# Fitting a minibinder to a Myxococcia antidote protein

The site posed a mixed chemical problem: methionine, valine and tyrosine side chains lay among arginines, so a binder had to cover nonpolar surface while accommodating positive charge beside it. The target was a putative addiction module antidote protein from Myxococcia, and the binder a 71-residue helical minibinder. However plausible they seem, all structures and binding effects here were computed, not measured.

Target sequence: MMPRRGRSYEETLFERLRDHEYAVEYLNAVLASDGPDATGTFLAALRSVAKAQELTMVELARDAELGRQALYRSLSQEGNPELDTLTRVLRELGLRLAVESAA

Starting binder: GPTLDELEEHLLEIAFNNKPVEEFLKAMNEAIEIAKENKSEEEAKDFEEEAKALFKQFLEIRGVDPKKYFQ

The two are predicted to dock like this:
């Protein structure tokens, strides 16, 4: 397998995100960050994980039983998904929410 | 030829990657024409309605007045 000329950091990240355990660590690291747009950063990370698993947004919407517009609104940079929406999306990525004590 | 799902996925990718409004509009109009040329009248009409609804939502999320593109 030969890389194309000019491979970006983003392309390399998608290869690593195919590893399910790496994806979990990546998402948890994003959640642990305290940046000014923590929600938007997390939602972008979810889209990256879906892309790495070769799950299209149309498939994700269908499998999560969401309308396509609802998915776009929920997972856009400025989205604010309800807990149920987030849980459905995570389930289709093979993930679930868990609560840990804060250190 | 592309399926309706593939056409819609292309539009969603444009929307999620914050591409310029003109890029979405051009891609949407091309996808609508492909649907009209290759699918049943009912399927093409449904696709056009969904694509325009997505475009309106894309404009709203970006703070663009939809009246610039719709009556």
């Amino acid at each position: 397998m030969m890389p194309r000329r000019g491979r970006s950091y983003e392309e390399t990240l998608f290869e690593r995100l195919r590893d399910h355990e790496y994806a979990v660590e990546y998402l948890n690291a994003v959640l642990a960050s305290d940046g000014p747009d923590a929600t938007g950063t997390f939602l972008a990370a979810l889209r990256s994980v879906a892309k790495a698993q070769e799950l299209t947004m149309v498939e994700l919407a269908r499998d999560a039983e969401l309308g396509r517009q609802a998915l776009y609104r929920s997972l856009s940079q400025e989205g604010n998904p309800e807990l149920d929406t987030l849980t459905r999306v995570l389930r289709e990525l093979g993930l679930r929410l868990a609560v840990e004590s804060a250190a | 030829g592309p399926t309706l799902d593939e056409l819609e996925e292309h539009l969603l990718e444009i929307a999620f990657n914050n591409k310029p409004v003109e890029e979405f509009l051009k891609a949407m109009n091309e996808a609508i024409e492909i649907a009209k040329e290759n699918k049943s009248e009912e399927e093409a009409k449904d696709f056009e309605e969904e694509a325009k609804a997505l475009f309106k939502q894309f404009l709203e999320i970006r703070g663009v007045d939809p009246k610039k593109y719709f009556q």

On binder helix 1, D5 and E8 formed salt bridges with target arginines, E9 hydrogen-bonded to the backbone of target M57 and V58, and F16 sat among target R47, M57, Y72, L75 and S76. From binder helix 3, L54, Q57, F58 and I61 gathered around target Y72. Each trial altered the template, meaning the best design up to that point, and every change was in the binder.

## Trial 1: Q57->I

Q57->I was predicted to bind worse. The glutamine had rested against target Q69, Y72 and R73 and hydrogen-bonded to the Q69 backbone. An isoleucine side chain cannot make that bond, which may have mattered in this template, but the variant could not be placed reliably.

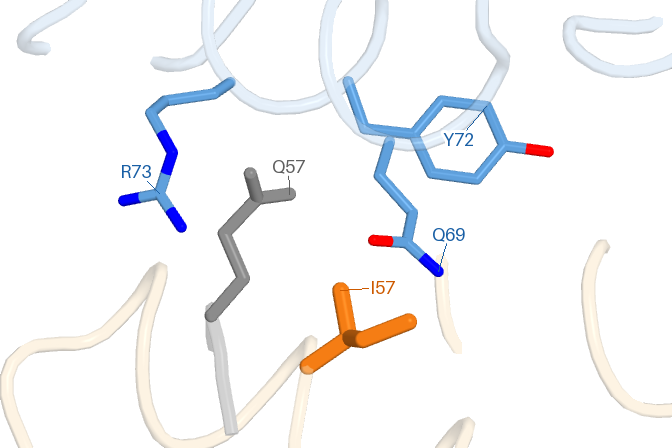
Q57->I is shown with the old side chain in gray, the new one in orange, and target Q69, Y72 and R73 in blue. Dashes in these pictures mark polar contacts in a single prediction; only those that persist from model to model count as bonds in the text.

## Trial 2: L54->K

L54->K lowered predicted affinity. Leucine had lain against target Y72, and with lysine the binding mode was uncertain. A positive charge was probably unwelcome between that ring and nearby target R68.

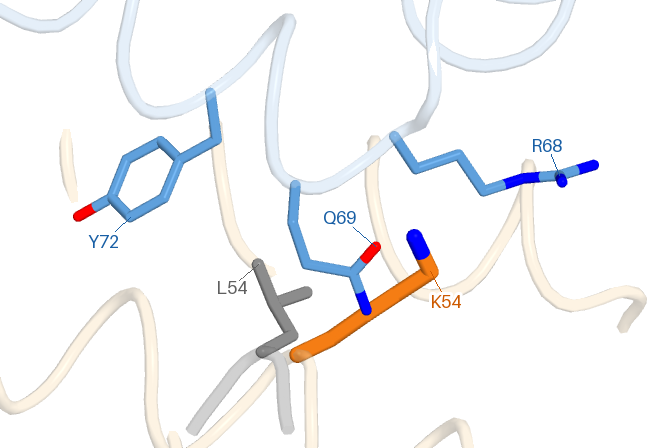
L54->K is overlaid on the template's pose, beside target R68, Q69 and Y72.

## Trial 3: A15->G

With A15->G, predicted affinity was lower. The alanine methyl had touched target Y72, and the variant gave no dependable complex. Glycine removes that methyl and tends to loosen helices, and either effect could have contributed.

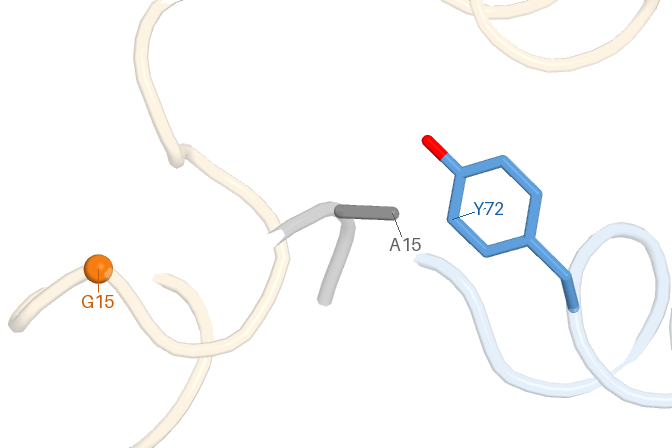
A15->G is overlaid on the template's pose, next to target Y72.

## Trial 4: E9->H/F16->E/I61->Q

The combination E9->H/F16->E/I61->Q was predicted to bind worse. It removed the carboxylate that had held the backbone of target M57 and V58, and made two nonpolar neighbors of target Y72 polar. No trustworthy arrangement emerged, and the loss could not be assigned to one change.

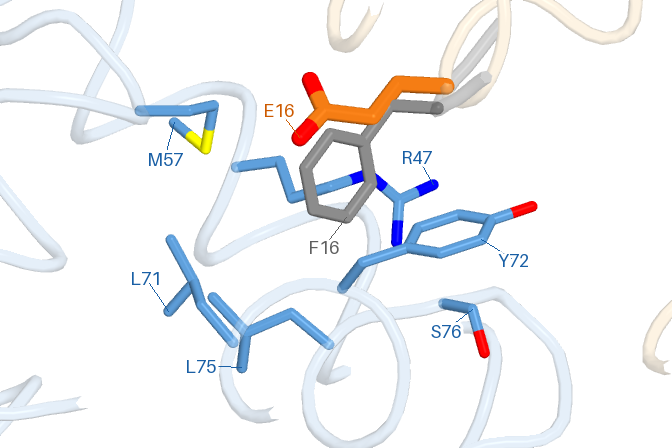
F16->E is overlaid on the template's pose, among target R47, M57, L71, Y72, L75 and S76.

## Trial 5: I61->E

Predicted affinity fell with I61->E. Isoleucine had covered part of target Y72, a job for which a carboxylate is presumably ill suited, although the variant's placement was too doubtful to show it.

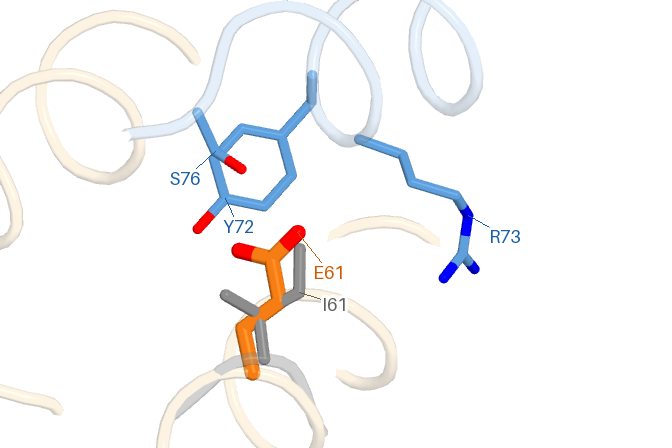
I61->E is overlaid on the template's pose, near target Y72, R73 and S76.

## Trial 6: N17->D

N17->D was predicted to bind far better and became the template. Neither side chain at this helix 1 position kept a steady contact with the target. Elsewhere, binder I61 reached target E78, and binder Q57 stopped resting on target Q69. Those shifts hardly explained so large a gain, though longer-range attraction to the arginine-rich site was one possibility.

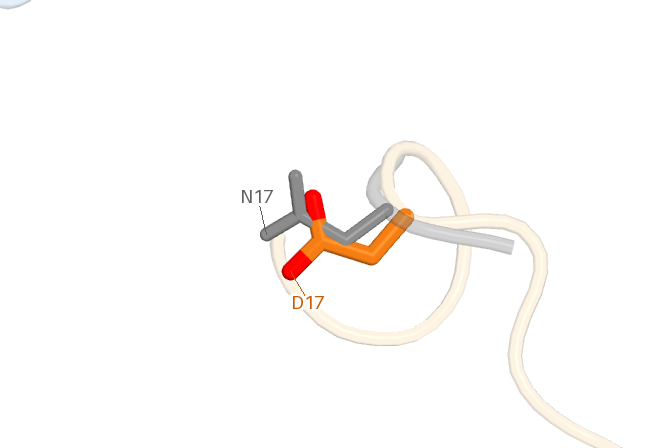
N17->D is shown with no target residue close enough to draw.

## Trial 7: D5->N/E8->P/F16->L

D5->N/E8->P/F16->L gave much lower predicted affinity. The two acids had paired with target R62 and R68, respectively, and the phenylalanine had nestled between target M57, Y72 and their neighbors. Lost charge, a proline in helix 1 and a smaller nonpolar side chain were all plausible causes, with no reliable complex to distinguish them.

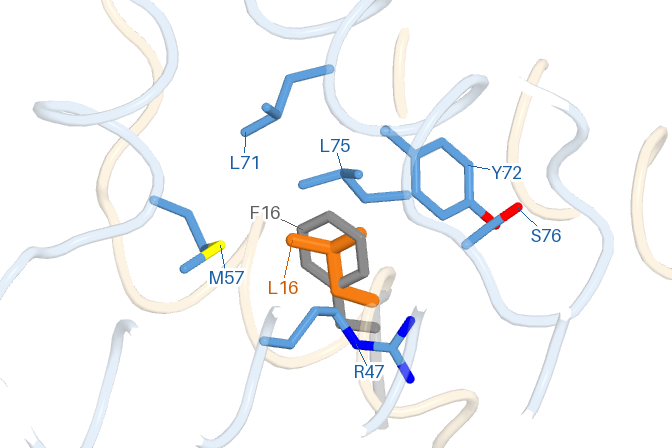
F16->L appears among target R47, M57, L71, Y72, L75 and S76.

## Trial 8: Q57->K

The Q57->K variant was predicted to bind far worse. In this template the glutamine touched target Y72 and hydrogen-bonded to target R73. Lysine may have been repelled by that arginine, but its position remained unresolved.

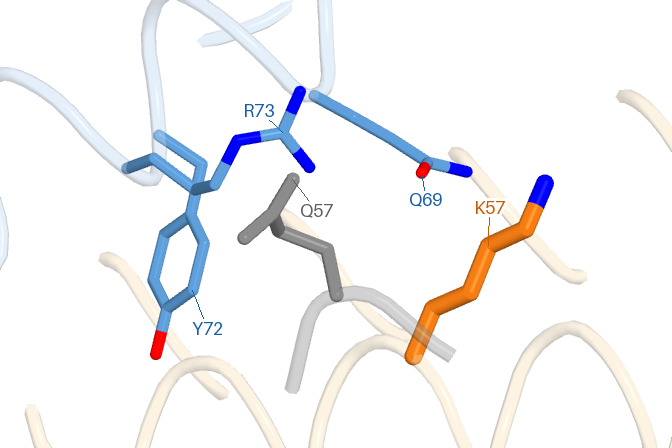
Q57->K is shown beside target Q69, Y72 and R73.

## Trial 9: Q57->M

Q57->M also left predicted affinity far lower. The new methionine lay against target Q69 and Y72 but gave up the contact and hydrogen bond with target R73. Helix 1 contacts changed too: binder E8 and L12 reached target Y72, while binder D5 lost its salt bridge to target R62.

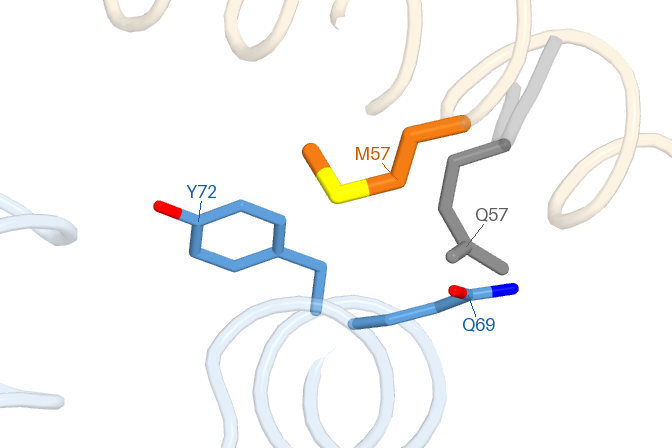
Q57->M appears with target Q69 and Y72, with the old binder superimposed on the new pose.

## Trial 10: Q57->A

Predicted affinity dropped steeply with Q57->A. Alanine only grazed target Q69 and no longer reached target Y72 or R73. Together with the methionine result, this suggested that the position needed to stay in contact with target R73.

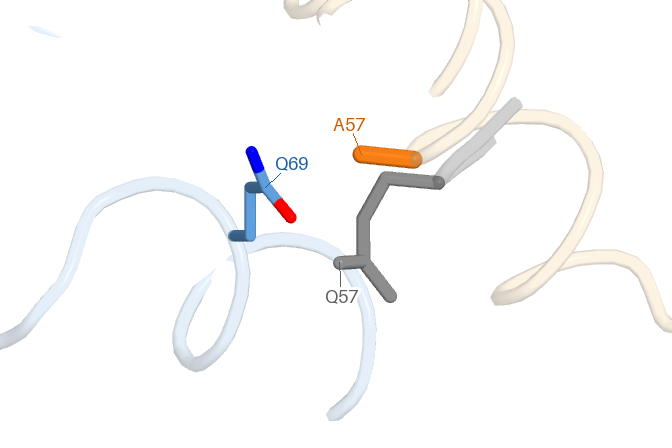
Q57->A appears near target Q69, with the old binder superimposed on the new pose.

## Trial 11: E50->Q/F58->Y/I61->V

E50->Q/F58->Y/I61->V, all on helix 3, was predicted to bind much worse. The new tyrosine and valine still met target Y72, but valine fell short of target E78, and glutamine lost the glutamate's faint contact with target Q69. These modest differences did not account well for the size of the loss.

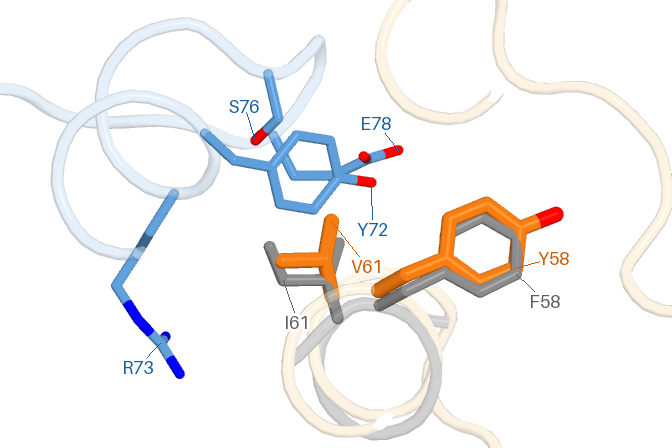
I61->V and F58->Y are shown with target Y72, R73, S76 and E78.

## Trial 12: L54->V

L54->V raised predicted affinity and was carried forward alongside N17->D. Where leucine had leaned on target Y72, valine met target R68 and Q69. Binder E50 gained a salt bridge to target R68, and binder Q57 regained target Q69. The shorter, still nonpolar side chain may have let helix 3 settle more favorably.

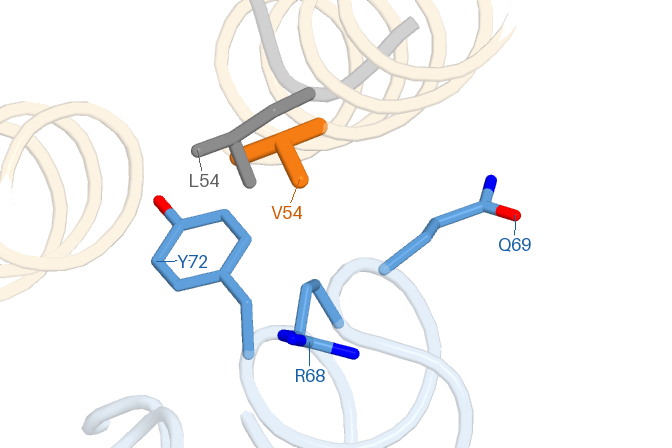
L54->V is shown beside target R68, Q69 and Y72.

## Trial 13: L25->N/Q57->I/I61->K

With L25->N/Q57->I/I61->K, the binder was predicted to bind far worse. Its L25, on helix 2, had made no lasting target contact, whereas its Q57 and I61 had both touched target Y72. The variant found no convincing orientation. Asparagine might have disturbed the fold, or lysine the packing around that ring, but no change was isolated.

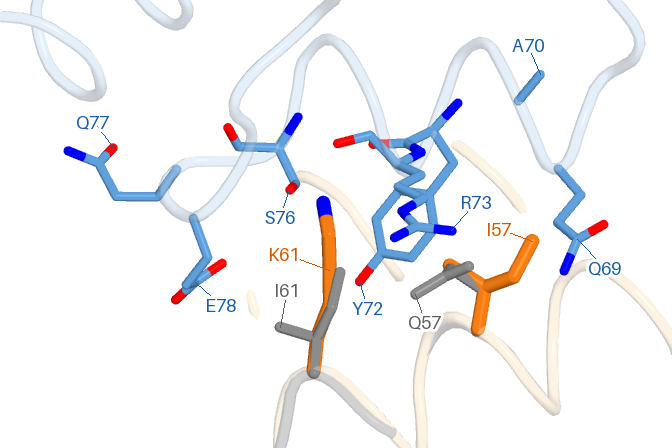
Q57->I and I61->K are overlaid on the template's pose, near target residues including Q69, Y72, R73 and E78.

## Trial 14: E8->M/L12->Y/E50->Q

Predicted affinity was far lower for E8->M/L12->Y/E50->Q. Glutamine lost the salt bridge and backbone hydrogen bond to target R68, and methionine left target V58 and only brushed R68. Tyrosine kept leucine's contact with target M57 and extended to target R68 and Q69, while binder D5 parted from target R62. Both crowding and lost charge pairing could have contributed.

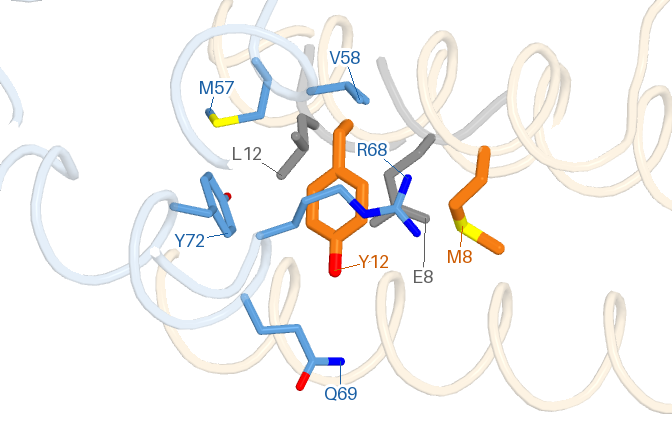
L12->Y and E8->M appear with target M57, V58, R68, Q69 and Y72.

## Trial 15: L12->F/F16->W/F58->M

L12->F/F16->W/F58->M was predicted to bind much worse. The new phenylalanine reached beyond target M57 to R68, Q69 and Y72, tryptophan lost the contact with target S76, and methionine stayed on target Y72. The binder shifted, and its D5 let go of target V58 and R62. The larger rings may have pushed helix 1 out of its seat.

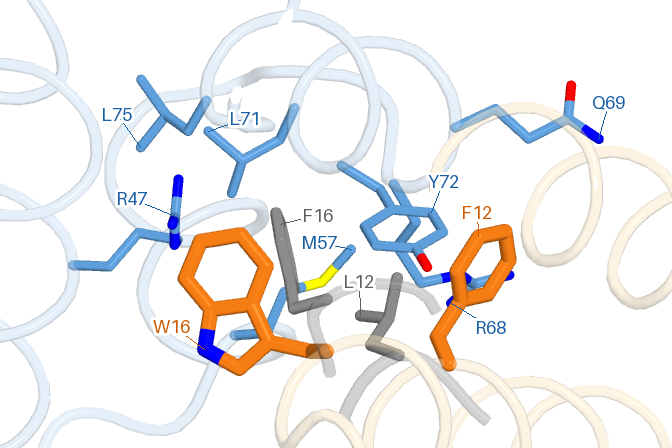
F16->W and L12->F are shown among target residues including R47, M57, R68, Y72 and L75.

## Trial 16: E8->M/A53->G/Q57->I

E8->M/A53->G/Q57->I was predicted to bind better, and all three changes entered the template. Methionine kept target V58 but released target R68, glycine retained only a trace of contact with target Q69, and isoleucine met target Q69, Y72 and R73 as glutamine had. Binder E60 gained a salt bridge to target R73, while binder L12 left target M57 and binder V54 left target R68.

The new salt bridge may have helped, but no single change could be credited. Since Q57->I alone had lowered predicted affinity in the starting binder, its effect may have depended on its surroundings.

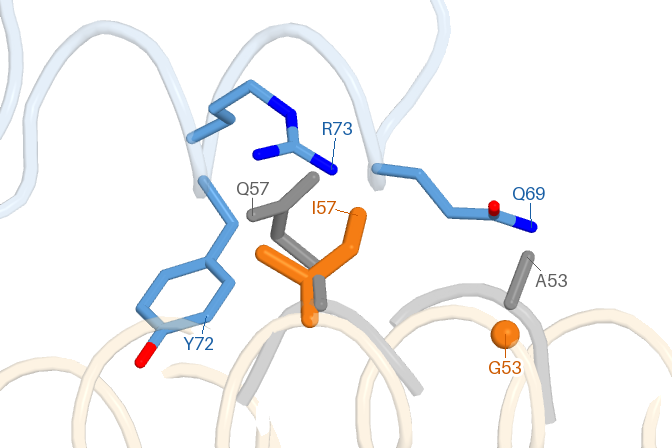
Q57->I and A53->G appear beside target Q69, Y72 and R73.

## Trial 17: E60->Y

E60->Y cut predicted affinity sharply. The salt bridge from helix 3 to target R73 disappeared, and tyrosine made no stable contact in its place, suggesting that the charge pair had mattered.

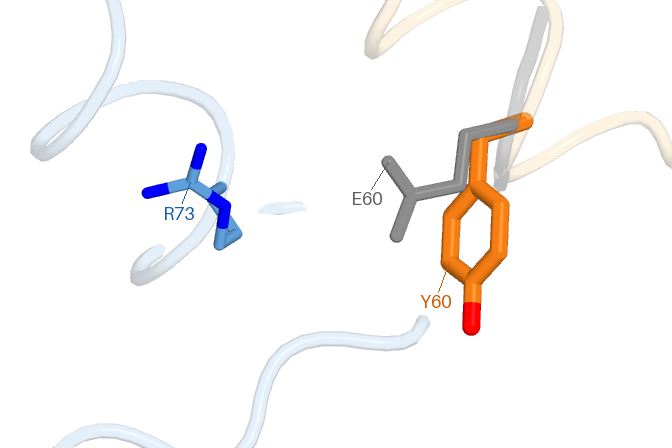
E60->Y is shown with target R73.

## Trial 18: E50->H

The E50->H variant was predicted to bind far worse. Glutamate had lain along target R68 and paired with its charge, whereas histidine only skimmed target R68 and Q69. New contacts from binder M8 to target R68 and binder L12 to target M57 apparently did not replace the acid.

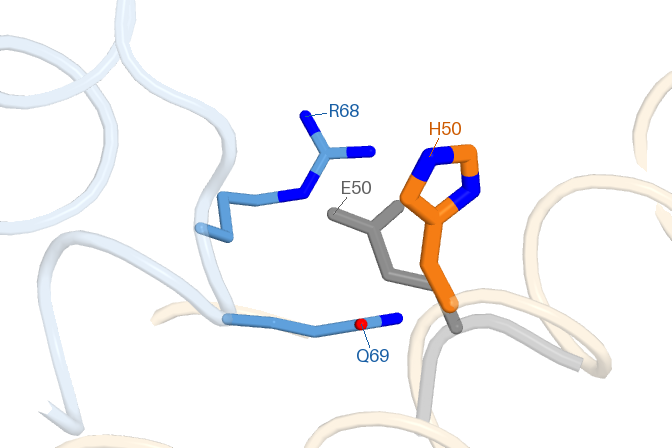
E50->H is shown near target R68 and Q69.

## What the predictions favored

The best design came from trial 16 and carried E8->M/N17->D/A53->G/L54->V/Q57->I. It was predicted to bind far better than the starting binder, with a confidently modelled interface.

Final binder: GPTLDELMEHLLEIAFDNKPVEEFLKAMNEAIEIAKENKSEEEAKDFEEEAKGVFKIFLEIRGVDPKKYFQ

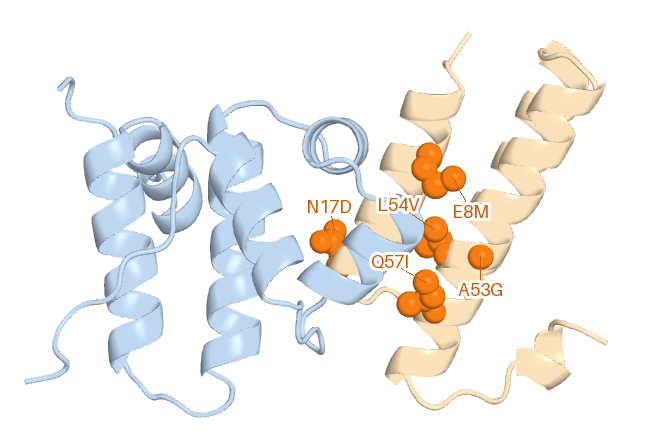
The whole final complex is shown with the target in pale blue, the binder in pale orange and the changed side chains as orange spheres.

The predictions favored a nonpolar collar around target Y72, formed by binder L12, A15, F16, V54, I57, F58 and I61, with F16 also reaching target R47, M57, L75 and S76. Valine was preferred to leucine at binder position 54. Position 57 accepted glutamine or, in suitable company, isoleucine, both of which kept contact with target R73.

Around that collar they favored acids: binder D5 for target R62 and R68, binder E50 for target R68, binder E60 for target R73, and binder E9 for the backbone of target M57 and V58. Aspartate at binder position 17 was strongly favored despite having no steady contact.

The changes to avoid, by these predictions, were putting charge into the collar, trimming binder position 15 to glycine or 57 to alanine, placing methionine at 57, and removing the acids at 50 or 60. Larger rings at binder positions 12 and 16 also looked unfavorable, though they were tried only alongside other changes.